Fitting a minibinder to a magnesium-dependent phosphatase

A site that mixes oily side chains with charged and polar loops poses a double problem: a binder must shield the former from water without stranding the latter. Here the site belongs to a magnesium-dependent phosphatase 1-like protein from Protostomia, possibly a single domain of it, and the binder has 80 residues.

Target sequence: FDSSDGKVFDRSGHKIKFYPDVPKILERLTNEGIPMGVASRTACPPYARQLLKMLDWEKYFSYQEIYPGSKLTHFERFQEKSGIPYSQMLFFDDEHRNIYEISKLGVTSIFVSKGLTKKALEEGFQQFEREHS

Starting binder: MTPRERRDARIAARLDVLLGRAMREPSEARRHALMDRALPLGIALRHSKNPEARRLILELARFVIETEGMQGDFPWPSDN

Co-folded model of the target and the binder:
């Protein structure tokens, strides 16, 4: 699975835009034994779950919280199910509202405007370490 | 062709038809019915090496994300 070969075109010839680093990041973190969760506020949870299965990403996420509402609820459940304290969690999201709310819990929260890239992941790890040095 | 390759090609052909119909369907209810039929086919192809199957999976994923307003909830392009 190589991001350099990640150009895909629809039936109209338009390039399908996607975040090419995500599959590699998911595999890397899995191989390193880092548990991962998906927090989604979608109004249509069944479609979101089907998308995870279709993209073959379901296997990477130890925790899946998919339903509408504030992500505060999602993170409460992550903590309950995992036993991991908020201060040991790293969060990436493309909405400032979610970053603001979740960072108040003590979760290291990284805003990503271009999605989860290798650069964003490294920035997240660096910020996590700064907050815990 | 192996039996698996024939199966994947048949599923991809059916997914192609369903997705095309869904993209042209103005009715939300009928579009969802088509999507409900298409998504299991995409899931069945999730491990296929067939290039057309992989393209259709990404095209279907984009369509569902855009139609259901999930751009912010999924690590998928939202730079429109």
């Amino acid at each position: 699975f190589d991001s350099s070969d990640g150009k895909v075109f629809d039936r109209s010839g338009h390039k399908i835009k996607f975040y090419p680093d995500v599959p590699k990041i998911l595999e890397r973190l899995t191989n390193e034994g880092i548990p991962m969760g998906v927090a989604s506020r979608t109004a249509c949870p069944p479609y979101a779950r089907q998308l995870l299965k279709m993209l073959d990403w379901e296997k990477y996420f130890s925790y899946q919280e998919i339903y509408p509402g504030s992500k505060l609820t999602h993170f409460e459940r992550f903590q309950e199910k995992s036993g991991i304290p908020y201060s040991q969690m790293l969060f990436f999201d493309d909405e400032h509202r979610n970053i603001y709310e979740i960072s108040k819990l003590g979760v290291t929260s990284i805003f990503v405007s271009k999605g989860l890239t290798k650069k964003a992941l490294e920035e997240g790890f660096q910020q996590f370490e700064r907050e815990h040095s | 062709m192996t039996p698996r390759e024939r199966r994947d090609a048949r599923i991809a052909a059916r997914l192609d038809v369903l997705l095309g119909r869904a993209m042209r369907e103005p009715s939300e209810a009928r579009r969802h019915a088509l999507m409900d039929r298409a998504l299991p086919l995409g899931i069945a192809l999730r491990h296929s090496k067939n290039p057309e199957a992989r393209r259709l999976i990404l095209e279907l994923a984009r369509f569902v994300i855009e139609t259901e307003g999930m751009q912010g909830d999924f690590p998928w392009p939202s730079d429109n």

All structures and binding effects described here are computed estimates, and none has been tested at the bench.

Initially, the binder's second and third helices cover the target's helical Y47, Q50, L51, K53 and M54, while its tail reaches toward target W57 and K17. Each step substitutes binder residues in the reference, meaning the best design so far, and is judged against it.

Step 1 combines D16E in the first helix with R62Q in the third. D16 has no lasting partner, and R62 only grazes target D10 and I16. The pair leaves the binder's predicted hold tighter and becomes the reference. E16 stays unengaged, but in a shifted pose Q62 rests against target I16 and F18, and binder L58 also meets F18. A shorter, neutral side chain may suit this nonpolar patch better, though the two substitutions are not tested separately.

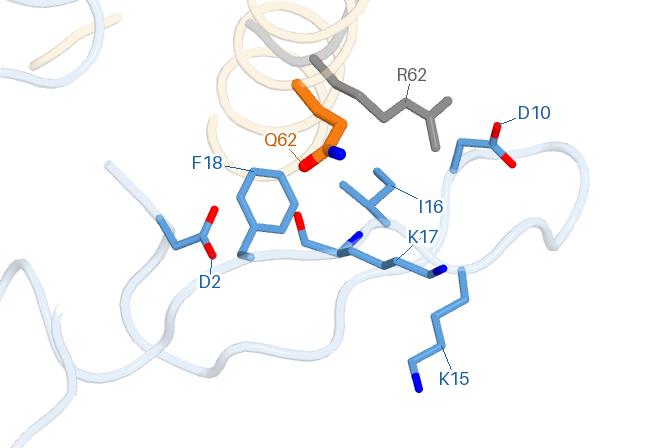
R62Q near target D10, I16 and F18, with the old side chain gray, the new one orange and target residues blue. Throughout, dashed lines are the polar contacts of just the one model drawn; the text goes by what most predictions agree on, which may be fewer bonds.

Step 2 makes D36T in the second helix and E68R in the third. Both original acids lie against target Y47, and D36 hydrogen-bonds to it. As a result of the pair, predicted affinity decreases, and the reference stands. The variant cannot be placed reliably, so disruption around Y47 is only a guess.

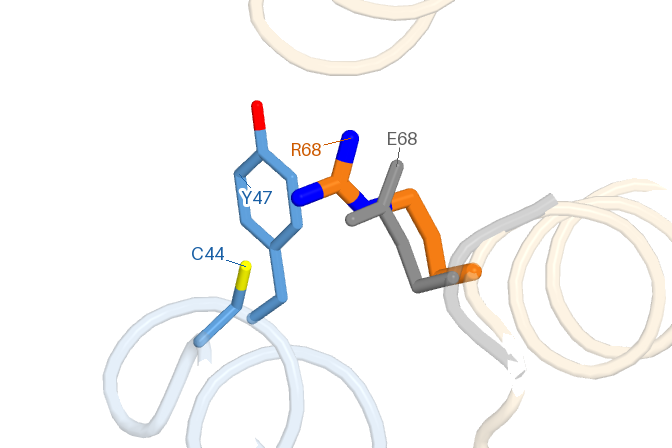
E68R beside target C44 and Y47.

Step 3 is M35I, at a second-helix residue that also leans on target Y47. Relative to the reference, the modeled association is essentially unaltered, and M35 stays. Isoleucine reaches the same ring despite a shift in pose, suggesting that either nonpolar shape serves.

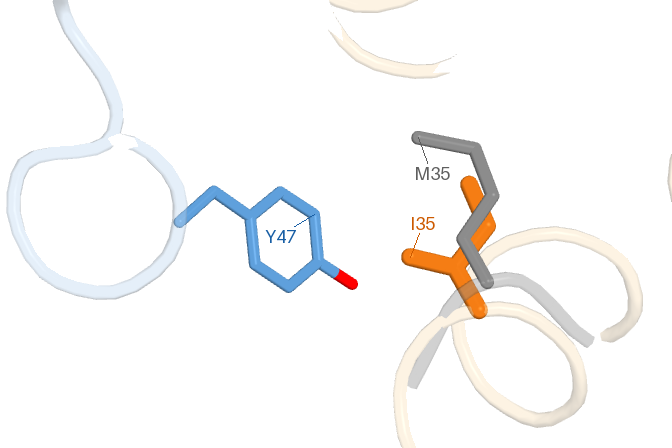
M35I beside target Y47.

For step 4, consider R46L and R55L. R46, in the second helix, touches target M54, while R55, in the third, has no consistent partner. Predicted affinity is sharply lowered, and both are dropped. No trustworthy pose emerges, so contacts cannot explain the loss. Removing two positive charges could affect the binder's own fold or its attraction to the target.

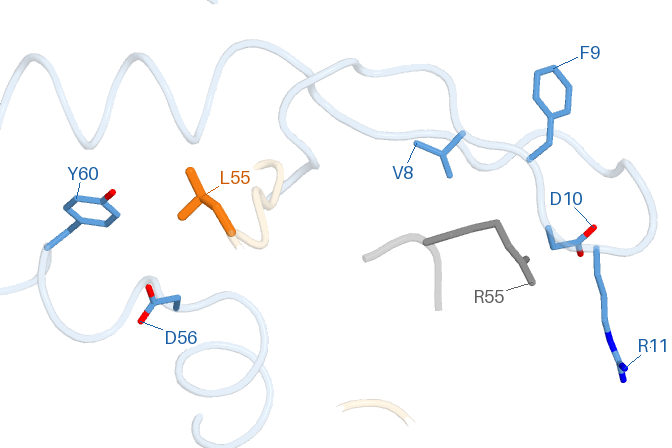
R55L, with the variant overlaid on the earlier pose, near target D10, R11 and D56.

Step 5 is W76L in the strand of the binder's tail, where tryptophan just brushes target W57. I read this as a non-event for predicted binding, and the reference is unchanged. The pose moves and leucine makes the same faint contact, so the large ring seems to add little here.

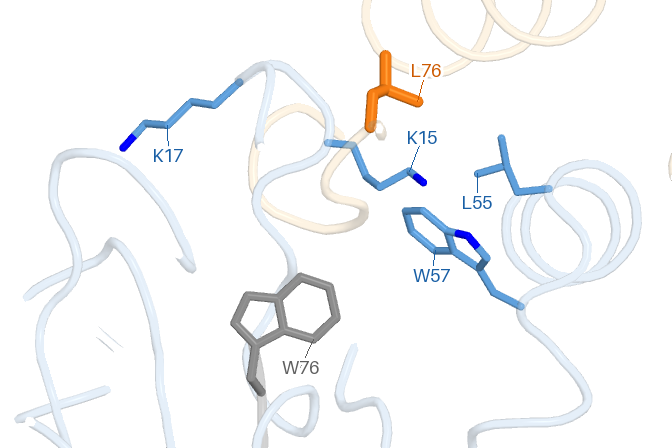
W76L, with the old binder overlaid on the new pose, near target K17, L55 and W57.

Step 6 pairs S78V and D79S, at tail positions with no stable target contact in the reference. The predicted hold is tighter, and both are carried forward. Each new residue merely skims target K17, while binder F74 gains contact with target V38. The benefit may come from the accompanying shift in pose, since the direct contacts explain little.

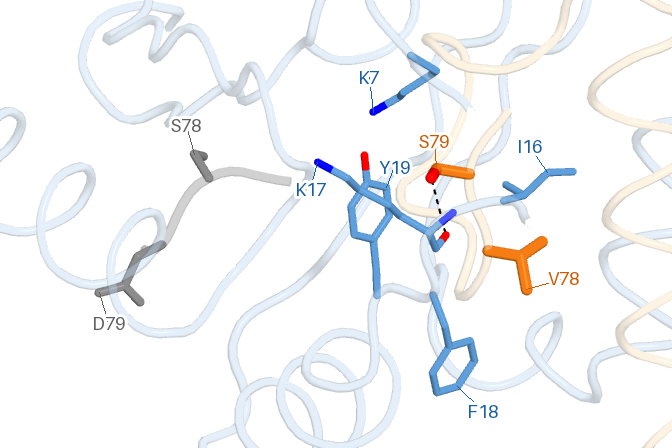
S78V and D79S, with the old binder overlaid on the new pose, near target K17, F18 and Y19.

Step 7 makes E66S and E68R in the third helix. E66 has no regular partner, and E68 lies against target Y47. As a result, computed affinity decreases, and neither is kept. The binder adopts a different pose, with S66 touching target Y19 and G115 and hydrogen-bonding to the L116 backbone. R68 hydrogen-bonds to target S40 and T42 and, through its backbone, to K71. These bonds apparently do not repay the rearrangement, perhaps because they replace bonds to water.

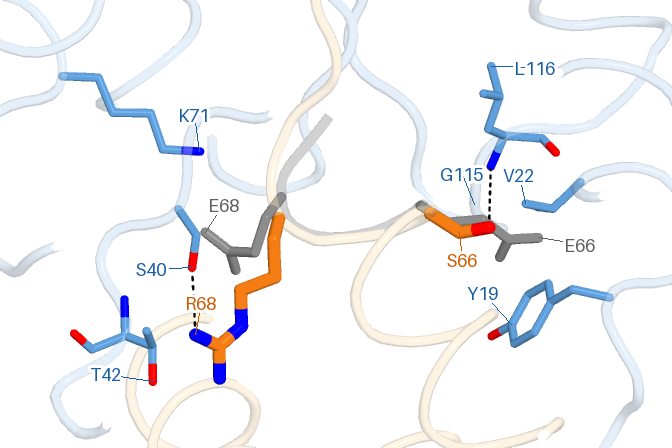
E66S and E68R, with the old binder overlaid on the new pose, among target Y19, S40, T42, K71 and L116.

Step 8 combines E68F with M70Y in the following loop. Both old residues touch target Y47, and M70 also meets T42 and A48. Relative to the reference, the pair weakens the predicted association and is set aside. F68 contacts target C44 and Y47, while Y70 touches target T42, Y47 and L51 and hydrogen-bonds to T42 and the C44 backbone. However, binder R46 gains target K53 while binder M35 and F74 lose target Y47 and V38, respectively. Two rigid rings may push the binder out of a better fit.

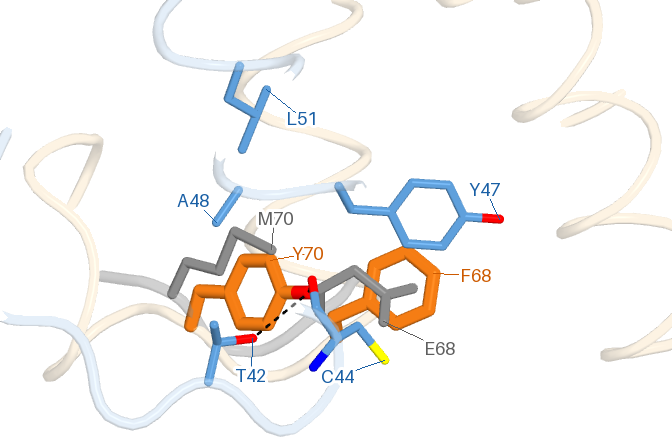
E68F and M70Y around target T42, C44, Y47 and L51.

For step 9, consider P77I in the tail strand, where proline sits against target L55 and W57. Predicted affinity is raised, giving a new reference. In a shifted pose, I77 nestles against target L29 and F92 and forms a backbone-to-backbone hydrogen bond with L90, in a target strand. Proline lacks an amide hydrogen, whereas isoleucine has one and favors extended chains, which plausibly permits this pairing. Elsewhere, binder A61 and Q71 engage target L55 and Y19, while binder H47 and F74 lose target D56 and V38.

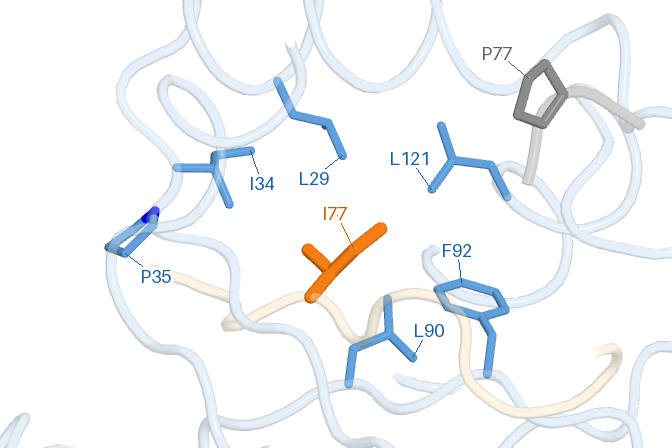
P77I, with the old binder overlaid on the new pose, near target L29, L90 and F92.

Step 10 is A61V, at a third-helix alanine facing target L55. As I see it, this is a loss for predicted binding, and alanine stays. Valine reaches both target L51 and L55, but the pose shifts. Binder H47 regains target D56, while binder L58, Q71 and G72 lose target F1, Y19 and K71, respectively. The branched side chain probably acts as a wedge in a close fit.

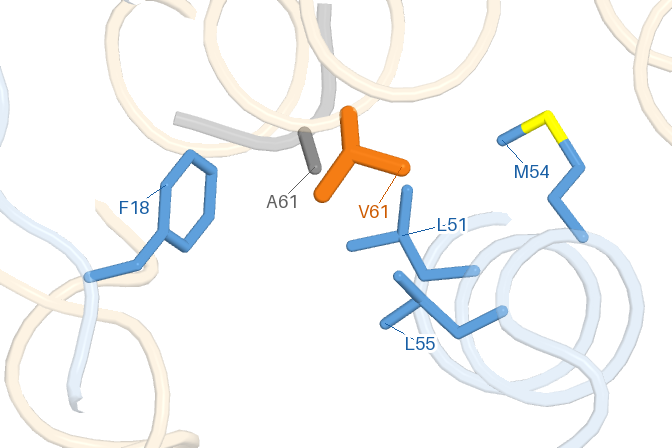
A61V among target F18, L51, M54 and L55.

Step 11 makes the reversions E16D and I77P. E16 now touches target R11, and I77 has its contacts with target L29, L90 and F92. The pair leaves the predicted hold far looser and is discarded. D16 forms a salt bridge with R11, but P77 only grazes target F61, and the backbone bonds from binder positions 71, 72 and 77 disappear. Given step 9, proline is the likelier cause, although E16D may contribute.

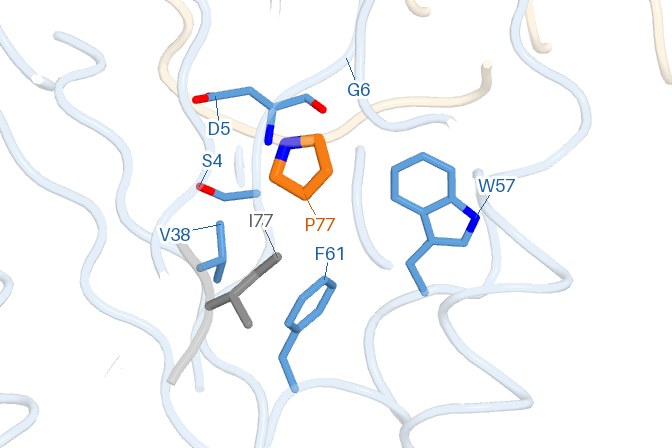
I77P, with the old binder overlaid on the new pose, near target V38, W57 and F61.

Step 12 pairs I65M in the third helix with W76L. I65 touches target F18 and L51. W76 by now hydrogen-bonds to the target's G37 backbone and lies among V38, F75, F78, M89 and F91. As a result of the pair, predicted affinity increases, and both enter the reference. M65 keeps the same partners, L76 makes only light contacts, and binder R46 and L58 gain target K53 and F18. Flexible methionine or a less crowded strand may let the helices settle. Step 5 tested W76L in another pose, so it cannot assign the credit.

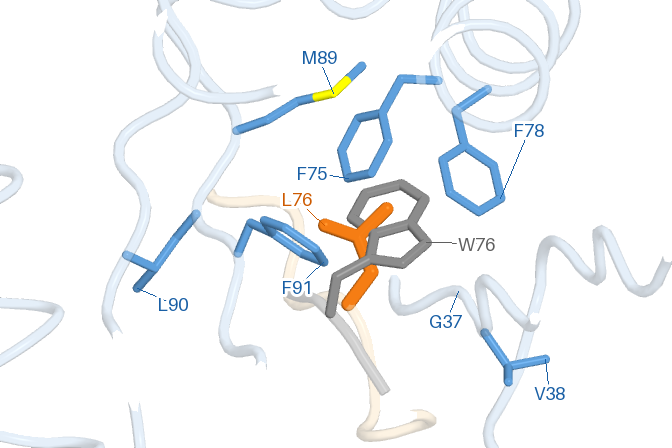
W76L among target G37, V38, M89, L90 and F91.

Step 13 is V64A, at a third-helix valine resting on target L51. Relative to the reference, it weakens the modeled association, so valine remains. Alanine still touches L51, and binder A61 and M70 gain contacts, but binder H32 and M35 leave target Y47, and binder Q62 leaves target I16. Valine's bulk may keep both helices properly seated.

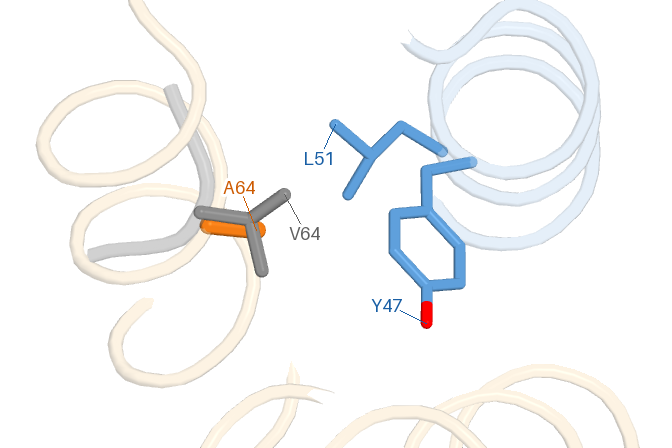
V64A beside target Y47 and L51.

For step 14, consider L56I, at a third-helix leucine in marginal contact with target R11. Expected affinity is neither clearly raised nor lowered, and the reference stands. Isoleucine finds no steady partner, and although a few contacts change elsewhere, this position appears peripheral.

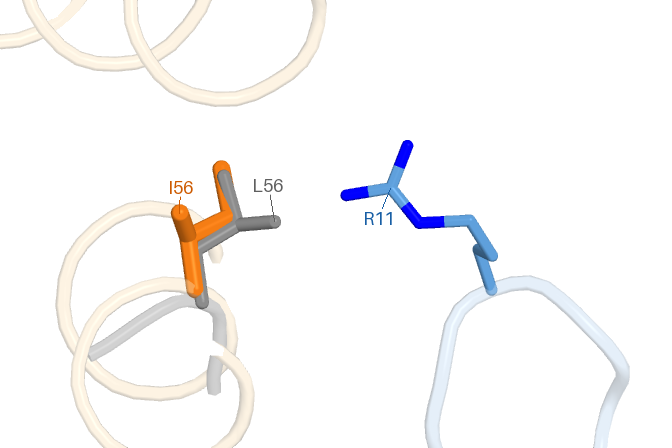
L56I near target R11.

Step 15 is F74E, at a loop residue that no longer has a consistent partner. To my eye, it is a non-event for predicted binding, and it is not adopted. E74 hydrogen-bonds to target Y19 and the L116 backbone and touches V112 and G115, but it also approaches the target's negative D94. Repulsion and the cost of shedding water may cancel the new bonds.

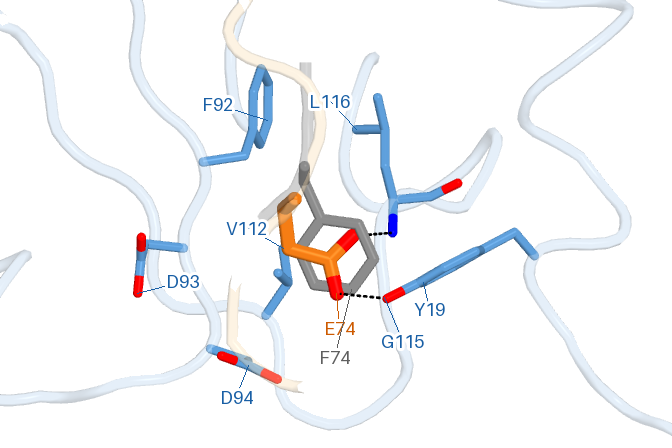
F74E among target Y19, D94, V112 and L116.

Step 16 is L76F, where leucine lightly touches target M36, G37, L90 and F91. The predicted hold is left about as it was, and leucine stays. Phenylalanine lies against target L26, F61 and L116, again suggesting that fuller contact at this position buys little.

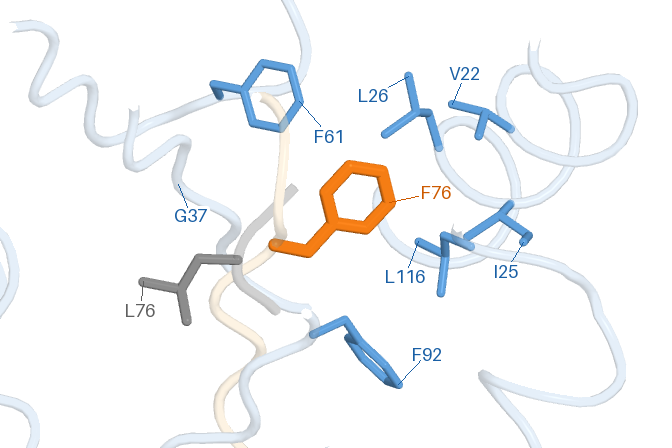
L76F among target L26, F61 and L116.

The best design overall is that of step 12, which carries D16E, R62Q, I65M, W76L, P77I, S78V and D79S. Its interface is modeled with confidence, and it is predicted to bind far better than the starting binder.

Final binder: MTPRERRDARIAARLEVLLGRAMREPSEARRHALMDRALPLGIALRHSKNPEARRLILELAQFVMETEGMQGDFPLIVSN

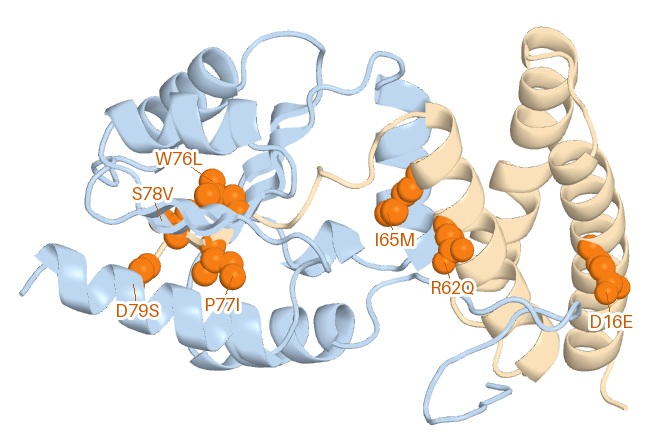
The final complex, with the target pale blue, the binder pale orange and side chains that differ from the start as orange spheres.

The predictions favor a closely fitted nonpolar face, with binder M35, L39, I43, I57, L60, A61, V64 and M65 covering target Y47, L51, M54, L55 and F18. Size matters locally: alanine is preferred to valine at 61, and valine to alanine at 64. They also favor a nonpolar residue capable of strand pairing at binder position 77, opposite target L90. Evidence from paired substitutions, which is less certain, supports neutral Q62 beside target I16, keeping D36, E68 and M70 around target Y47, and retaining the binder's R46 and R55. Binder positions 35, 56, 74 and 76 tolerate the alternatives tried. The models argue against proline at 77, against the tested combinations that put arginine at 68 or aromatic rings at 68 and 70, and against adding local contacts at the expense of the overall fit.